Scientist: A tryptophan stands out on the helical face of this target, an anti-anti-sigma regulatory factor from Sphaerisporangium. The binder is a nanobody.

Target: MTSMVVSSRFVVIGLRGHLGPSTYSALKERLAWALALMLPPRIIVDVSELASARTEGVTVLRNGTDHARAAGGLLLVCGNAAVLGSAEEGGPLDVRSTMGEAIREIALHGGDQGSGQPSG

Starting binder: QVQLVESGGGLVQAGGSLRLSCGASGTIPSPTVRGWYRQASGKQRELVASINLKDEREYADSVKGRFTISRDNAKNTVYLQMNSLKPEDTAVYYCKALQFSDTNFHFYWGQGTQVTVSS

Folding the sequences together gives this model.
């Protein structure tokens, strides 16, 4: 089951149950919509209630992550990402342990404080 | 390969209306999401309106009630009806298409069309 909550600063997509052939279409549609709702995209995928995921579903999430980055934004996965398999820090998914951590990361990337200068 | 082409931009007085169109060169499958974005001079590009295959629509707060997005699948075209135009709507308007295929996303941008609203 896939849910979606939109705010002015980010979009949250919640995944529950099993990510498999019967649910890929819903996930794809919600990700495509989320990628379009704000520029740059700021998306959190919450997998805390996800029981299992097939490889093809994880690939959809990875490709969504790549597209968000290409558009100058980000897509973060939060919750128990172990269900997704190899959710390593250096992998294609951006994983945070909690929703709060994901929201803080989005706020820094979203530039609410301006970009801050890098100070070289 | 696929290029989006915007048309219908131009100069208009405040309070006036314009209708933007976005077509595609060549044949593409129906995009999953179509949208209009704008960039005013010195500002970042922002969402104006988007529509998906289920006819869900989203608008920037600044244009709600004045702008309407629509699509014609037979012509593979998306439109933006812009009413009650204000000088603040002056910008280059871009269309974007997001195509979903298997596990991958493809996106396409148009070249943009200038809209200038004079007071």
């Amino acid at each position: 089951m896939t849910s979606m909550v939109v705010s002015s600063r980010f979009v949250v997509i919640g995944l529950r149950g099993h990510l498999g052939p019967s649910t890929y279409s819903a996930l794809k549609e919600r990700l495509a919509w989320a990628l379009a709702l704000m520029l740059p995209p700021r998306i959190i995928v919450d997998v805390s209630e996800l029981a299992s995921a097939r490889t093809e579903g994880v690939t959809v999430l990875r490709n969504g992550t790549d597209h968000a980055r290409a558009a100058g934004g980000l897509l973060l996965v939060c919750g128990n990402a172990a269900v997704l398999g190899s959710a390593e820090e250096g992998g294609p998914l951006d994983v945070r342990s909690t929703m709060g951590e994901a929201i803080r990361e989005i706020a820094l990337h979203g530039g609410d404080q301006g970009s801050g200068q890098p100070s070289g | 390969q696929v290029q989006l082409v915007e048309s219908g931009g131009g100069l208009v007085q405040a309070g006036g209306s314009l209708r933007l169109s976005c077509g595609a060169s060549g044949t593409i499958p129906s995009p999953t999401v179509r949208g209009w974005y704008r960039q005013a001079s010195g500002k970042q590009r922002e969402l104006v309106a988007s529509i998906n295959l289920k006819d869900e629509r989203e608008y920037a707060d600044s244009v709600k009630g004045r702008f309407t997005i629509s699509r014609d699948n037979a012509k593979n075209t998306v439109y933006l009806q812009m009413n009650s135009l204000k000088p603040e709507d002056t910008a280059v308007y871009y269309c974007k298409a997001l195509q979903f295929s298997d596990t991958n996303f493809h996106f396409y941008w148009g070249q943009g069309t200038q809209v200038t609203v004079s007071s």

Colleague: That is the target's W33, numbering each chain sequentially, and the binder's CDR2 lies against it. All structures and binding effects here come from computation, not measurement. Each round alters the parent, the best binder so far.

Scientist: The first round changes E to Q at position 56, K to Y at 96, N to S at 104 and F to W at 105. What do the originals touch?

Colleague: Binder E56 forms a salt bridge with target R30, while K96 and N104 only graze the target. F105 nestles among target L31, A32, L35, N63, G64 and H67. Predicted affinity decreases sharply. No reliable pose emerges, so the cause is unclear.

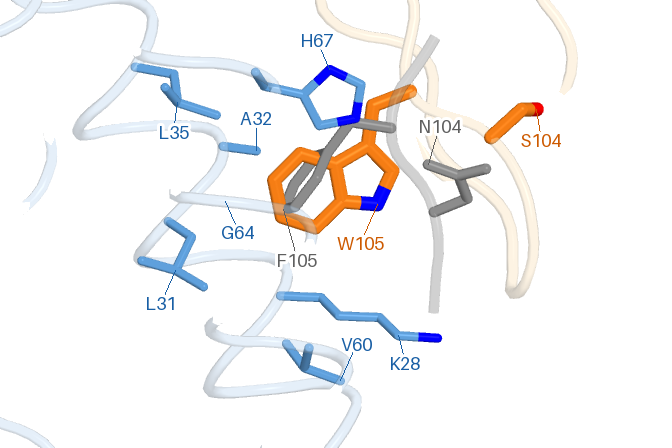
F to W at 105 and N to S at 104 near target L31, L35 and H67, with old side chains gray, new ones orange and target residues blue. These views use one predicted model apiece and draw its polar contacts as dashes; the text counts only contacts that most of the models share.

Scientist: What about S to Y at position 50 with F to Y at 105?

Colleague: S50 lies against target W33, and F105 sits between two target helices. The pair is computed to be very unfavorable, with no dependable pose. A ring may crowd position 50, or a hydroxyl may suit the largely nonpolar pocket poorly.

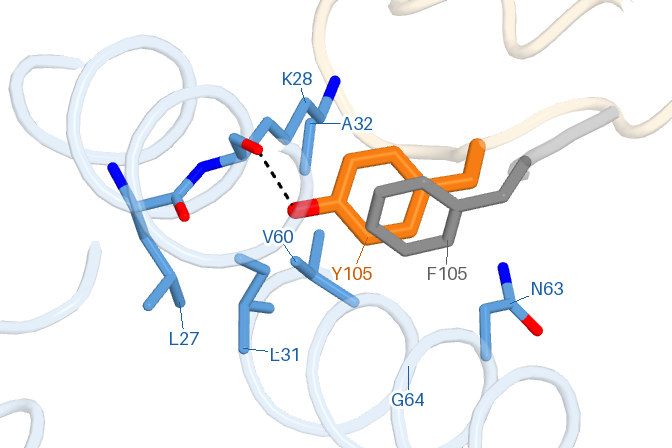
F to Y at 105, with target L31, V60 and G64.

Scientist: Next come I to A at position 51, R to M at 57, T to S at 103 and F to V at 105.

Colleague: I51 and R57 brush target W33; T103 rests on target E56, T59 and V60, beside F105's pocket. Predicted affinity decreases greatly. The pose is uncertain, but smaller side chains could leave gaps.

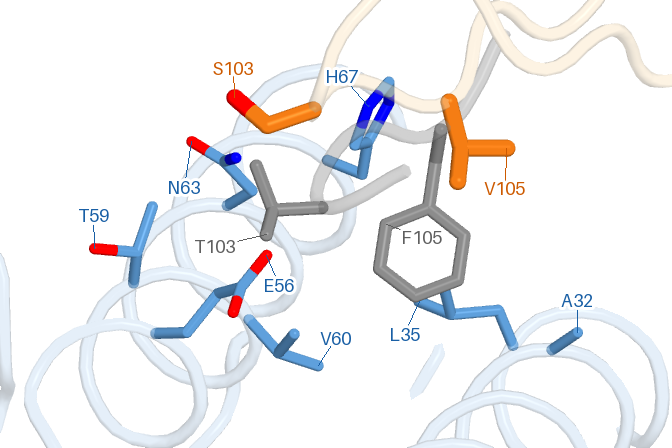
F to V at 105 and T to S at 103, overlaid on the parent's pose near target L35, V60 and H67.

Scientist: And S to F at position 50 with I to D at 51?

Colleague: S50 contacts target W33, which I51 scarcely reaches. The result is computed to be strongly unfavorable, without a trustworthy pose. Position 51 usually faces a nanobody's core, where a charge could disturb the fold.

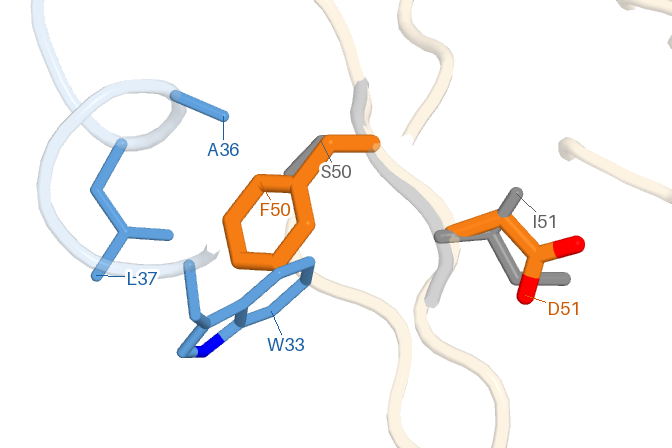
S to F at 50 and I to D at 51, overlaid on the parent's pose near target W33, A36 and L37.

Scientist: How about R to S at position 57 and D to E at 102?

Colleague: R57 skims target W33, and D102 has a backbone hydrogen bond with target K28. Predicted affinity decreases steeply, and the placement is unresolved. These sparse contacts don't explain it.

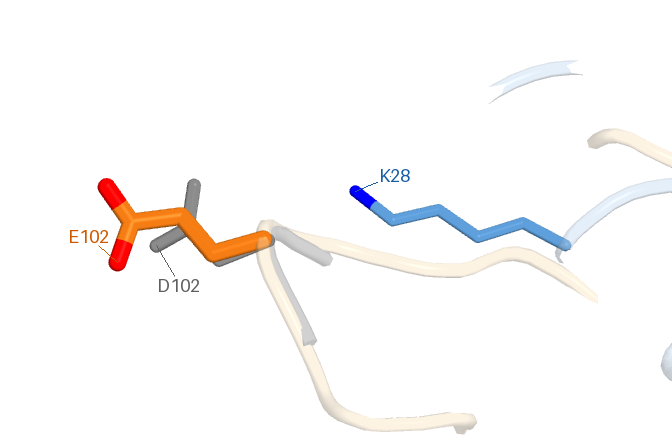
D to E at 102, with target K28.

Scientist: Suppose we take T to L at position 32 and T to S at 103.

Colleague: Binder T32 touches target A32, and T103 covers target E56, T59 and V60. This is computed to be unfavorable. The new leucine also reaches target K28 and E29, but S103 keeps only the backbone hydrogen bond with target N63, and D102 loses its bond to K28. Threonine's methyl group probably supplies useful packing.

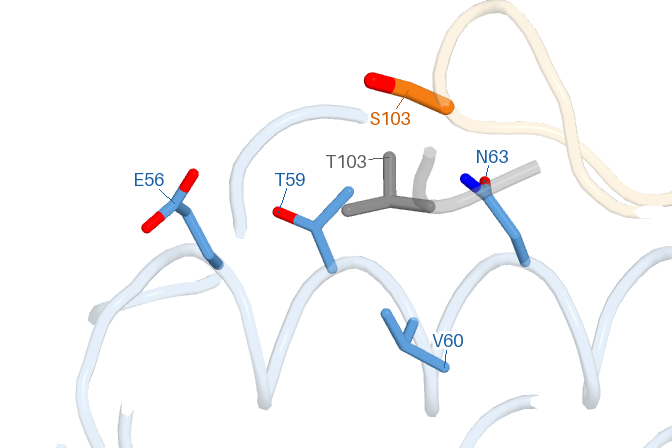
T to S at 103, with target E56, T59, V60 and N63.

Scientist: What of K to T at position 96 and L to P at 98?

Colleague: K96 hardly meets target L35, while L98 sits against it and target A32. There is a large decrease in predicted affinity, and no credible pose. Proline may distort the strand leading into CDR3.

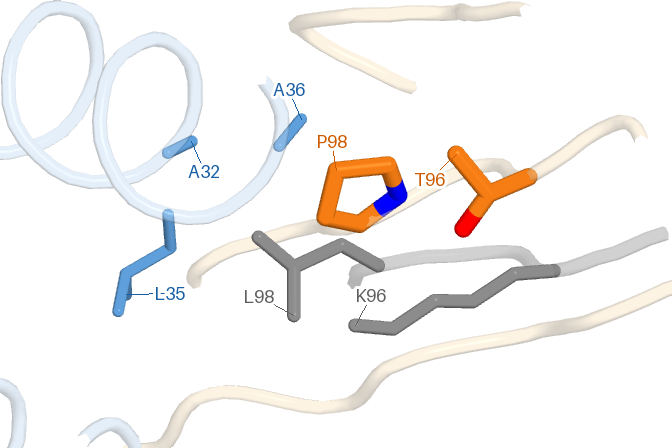
L to P at 98 and K to T at 96, with target A32, L35 and A36.

Scientist: Then N to I at position 52 and K to W at 96?

Colleague: N52 leans on target W33, and K96 just reaches target L35. Together the substitutions are computed to be highly unfavorable. With the pose in doubt, crowding by the new tryptophan is only a guess.

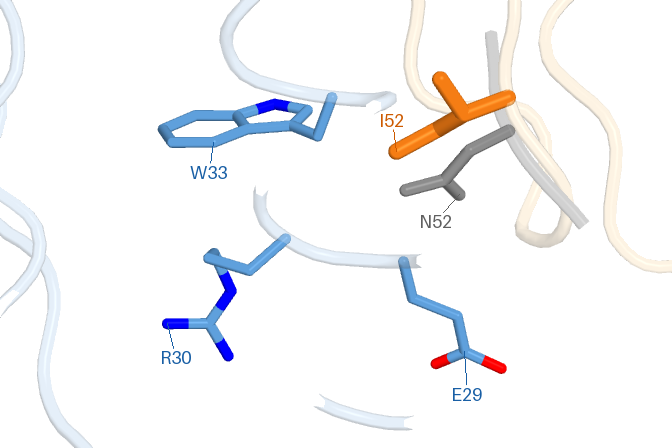
N to I at 52, with target E29, R30 and W33.

Scientist: Consider I to M at position 51 and F to N at 105.

Colleague: I51 is marginal to the interface, whereas F105 fills the pocket by target L31 and G64. Predicted affinity decreases markedly, with no convincing pose. A small polar amide is probably a poor replacement for that ring.

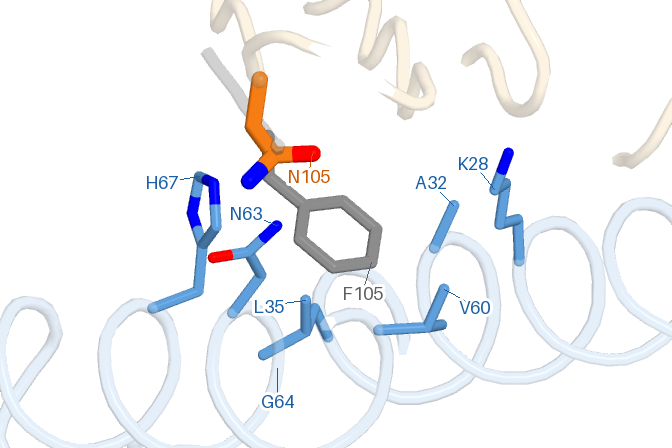
F to N at 105, with target A32, L35, G64 and H67.

Scientist: Now V to I at position 33, I to F at 51, F to Y at 100 and T to H at 103.

Colleague: Binder V33 touches target A32, W33 and A36, and I51 grazes W33. F100 meets target K28 and V60, and T103 shares V60. The set is computed to be very unfavorable, leaving no reliable pose. Every side chain grows, but the culprit is unknown.

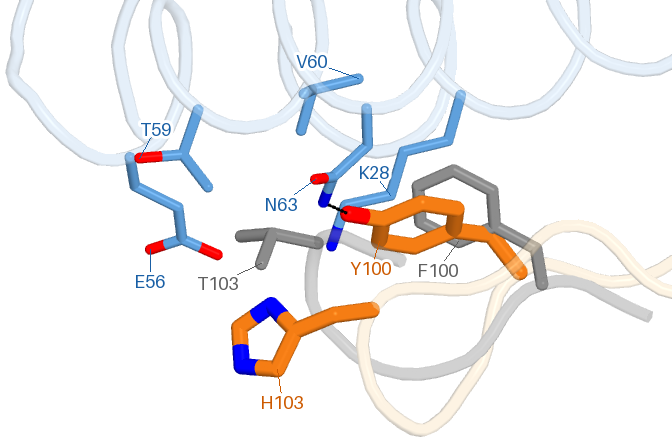
T to H at 103 and F to Y at 100, with target K28, T59 and V60.

Scientist: What happens with S to R at position 50 and N to R at 104?

Colleague: S50 adjoins target W33; N104 lightly touches target N63 and H67. Predicted affinity decreases heavily, and the binder finds no clear placement. Like the rings before it, arginine may be too large for position 50.

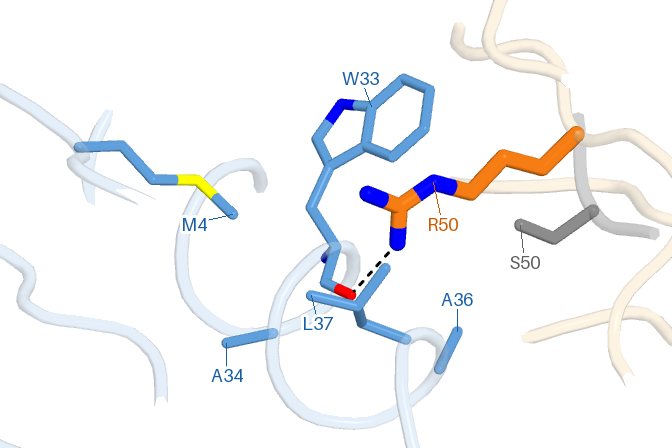
S to R at 50, with target W33, A36 and L37.

Scientist: Take I to F at position 51, K to Y at 54, L to Y at 98 and F to E at 100.

Colleague: I51 brushes target W33, K54 pairs with target E29, L98 contacts target A32 and L35, and F100 contacts target K28 and V60. Predicted affinity decreases. In a shifted pose, E100 bridges to K28 but sits near the like-charged E29. Y54 cannot keep the salt bridge, Y98 loses L35, and binder V33 leaves A32 and W33. New charge pairs apparently fail to offset those losses.

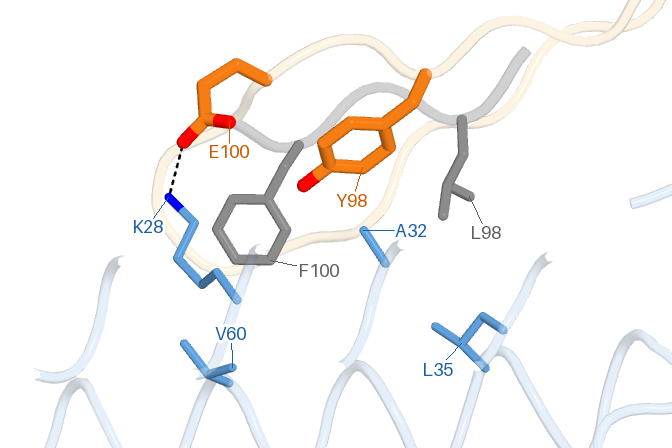
L to Y at 98 and F to E at 100, with target K28, A32, L35 and V60.

Scientist: And T to N at position 32 with E to K at 58?

Colleague: Binder T32 rests on target A32, and E58 lies along target W33 and L37. Predicted affinity increases greatly, making this the parent. N32 has no lasting contact, while K58 keeps both neighbors. Binder E56 now touches W33, and S50 replaces binder Y37 in hydrogen bonding to the backbone of target A36. Lysine may settle CDR2 by easing repulsion with binder E56, though neither substitution is tested alone.

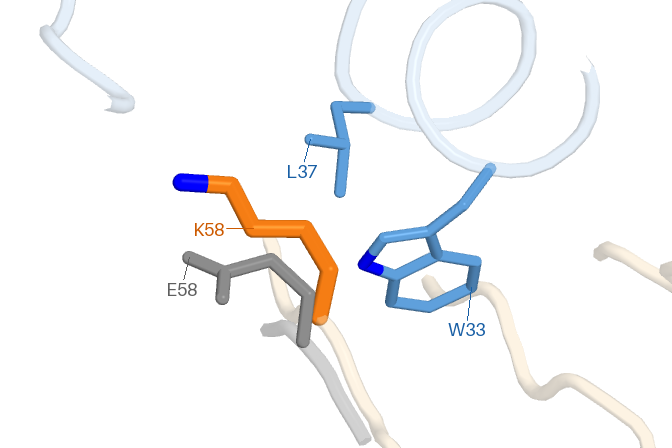
E to K at 58, with target W33 and L37.

Scientist: From there, R to Y at position 57, F to D at 100, D to E at 102 and F to L at 105?

Colleague: R57 skims target W33, F100 and D102 engage target K28, and F105 occupies its pocket. This is computed to be strongly unfavorable. No pose is dependable, but leucine may fill the pocket less well than a flat ring.

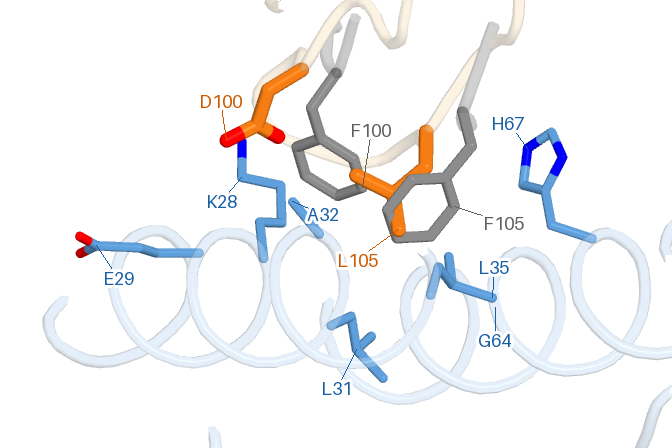
F to L at 105 and F to D at 100, with target K28, L31, A32 and G64.

Scientist: Next are P to F at position 29, L to I at 98, T to L at 103 and N to D at 104.

Colleague: Binder P29 makes no steady contact, L98 touches target A32 and L35, T103 covers target E56, T59 and V60, and N104 hydrogen bonds to target N63. The combination is computed to be favorable and becomes the parent. F29 stays off the target, while I98 and L103 keep the same partners. D104 rests on N63 and hydrogen bonds to target H67, and binder F107 gains L35. Fuller nonpolar packing and the new bond may both help.

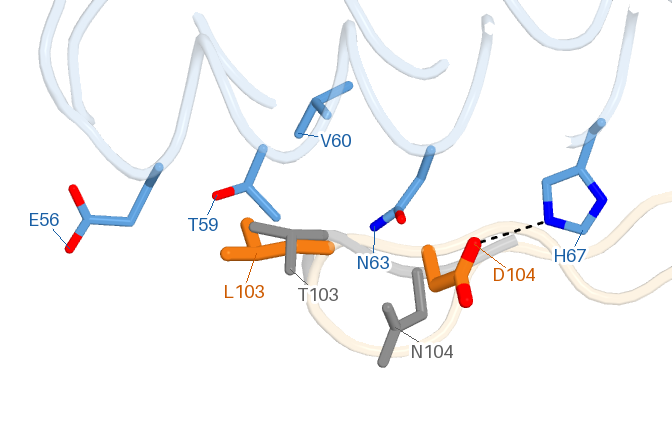
T to L at 103 and N to D at 104, with target T59, V60, N63 and H67.

Scientist: How about S to D at position 50 and F to W at 105?

Colleague: S50 touches target W33 and bonds to the A36 backbone; F105 spans target K28 to H67. Predicted affinity decreases. W105 still occupies the pocket, but the pose moves, D50 loses the hydrogen bond, and binder V33 slips off A32 and W33. Aspartate normally cannot donate a hydrogen bond as serine does, and the larger ring may displace the binder.

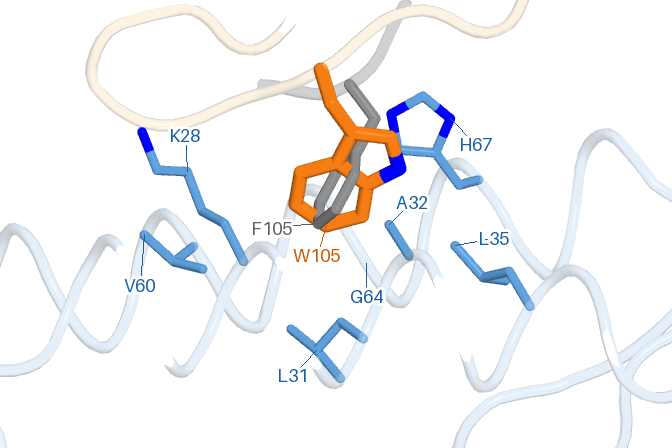
F to W at 105, with target L31, L35, G64 and H67.

Scientist: What about E to Y at position 56 and I to Y at 98?

Colleague: Binder E56 bridges to target R30 and touches W33, while I98 sits on target A32 and L35. The pair is computed to be very unfavorable. Y56 keeps W33 but forfeits the salt bridge. Y98 hydrogen bonds to the L35 backbone and reaches A36, yet leaves A32, and binder N52 loses a hydrogen bond to target E29. The lost polar contacts probably outweigh the gains.

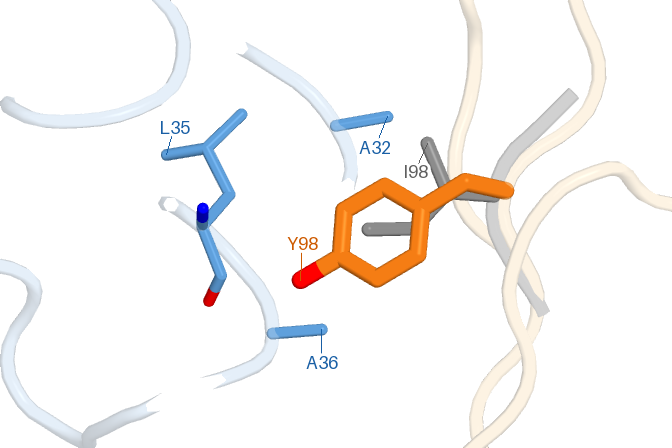
I to Y at 98, with target A32, L35 and A36.

Scientist: And F to A at position 100 with S to R at 101?

Colleague: F100 lies on target K28 and E29, and S101 has no persistent contact. Predicted affinity increases, so both are kept. A100 retains only K28, and R101 makes no steady contact either. The contacts don't explain the gain, though the ring at 100 appears dispensable.

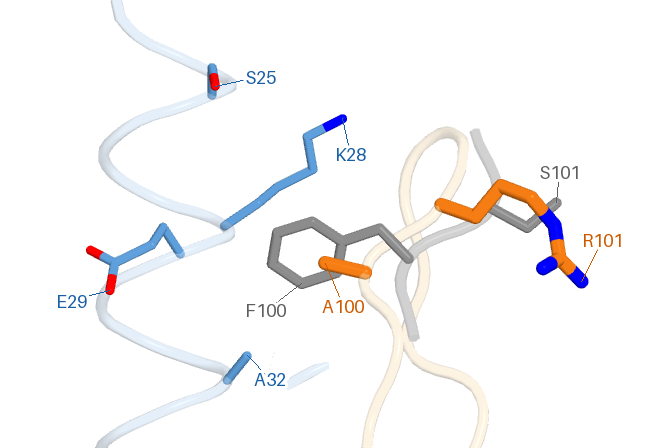
F to A at 100 and S to R at 101, with target S25, K28, E29 and A32.

Scientist: Which design comes out best overall?

Colleague: That one. It carries F29, N32, K58, I98, A100, R101, L103 and D104, with a confidently modelled interface and far higher predicted affinity than the start.

Final binder: QVQLVESGGGLVQAGGSLRLSCGASGTIFSPNVRGWYRQASGKQRELVASINLKDERKYADSVKGRFTISRDNAKNTVYLQMNSLKPEDTAVYYCKAIQARDLDFHFYWGQGTQVTVSS

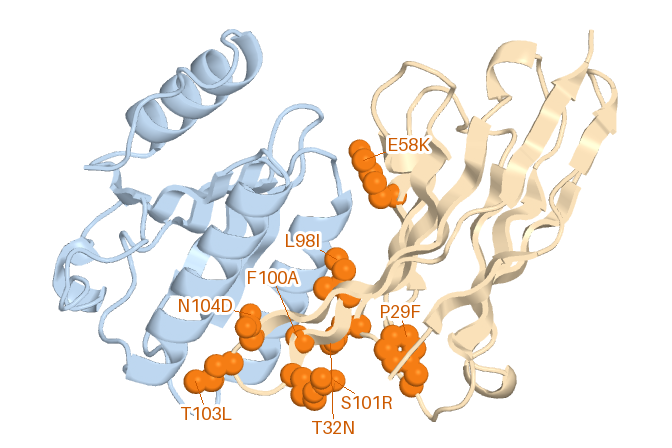
The whole final complex, with the target pale blue, the binder pale orange and side chains that differ from the start as orange spheres.

Scientist: So what does this target want from a binder?

Colleague: Substitutions always come in groups, so single preferences are inferences. The predictions favor phenylalanine at 105 between the target's helices, supported by aliphatic side chains at 98, against A32 and L35, and at 103, against T59 and V60. Aspartate at 104 suits target H67, and alanine suffices at 100.

Around target W33, they favor valine at 33, a small hydrogen bond donor at 50 and lysine at 58. Binder N52 and K54 pair with target E29, and binder E56 with R30, while framework Y37, R45 and L47 cover target A36, L37 and L39. They argue against replacing F105, putting bulk or charge at 50, placing tyrosine or proline at 98, and giving up the CDR2 salt bridges.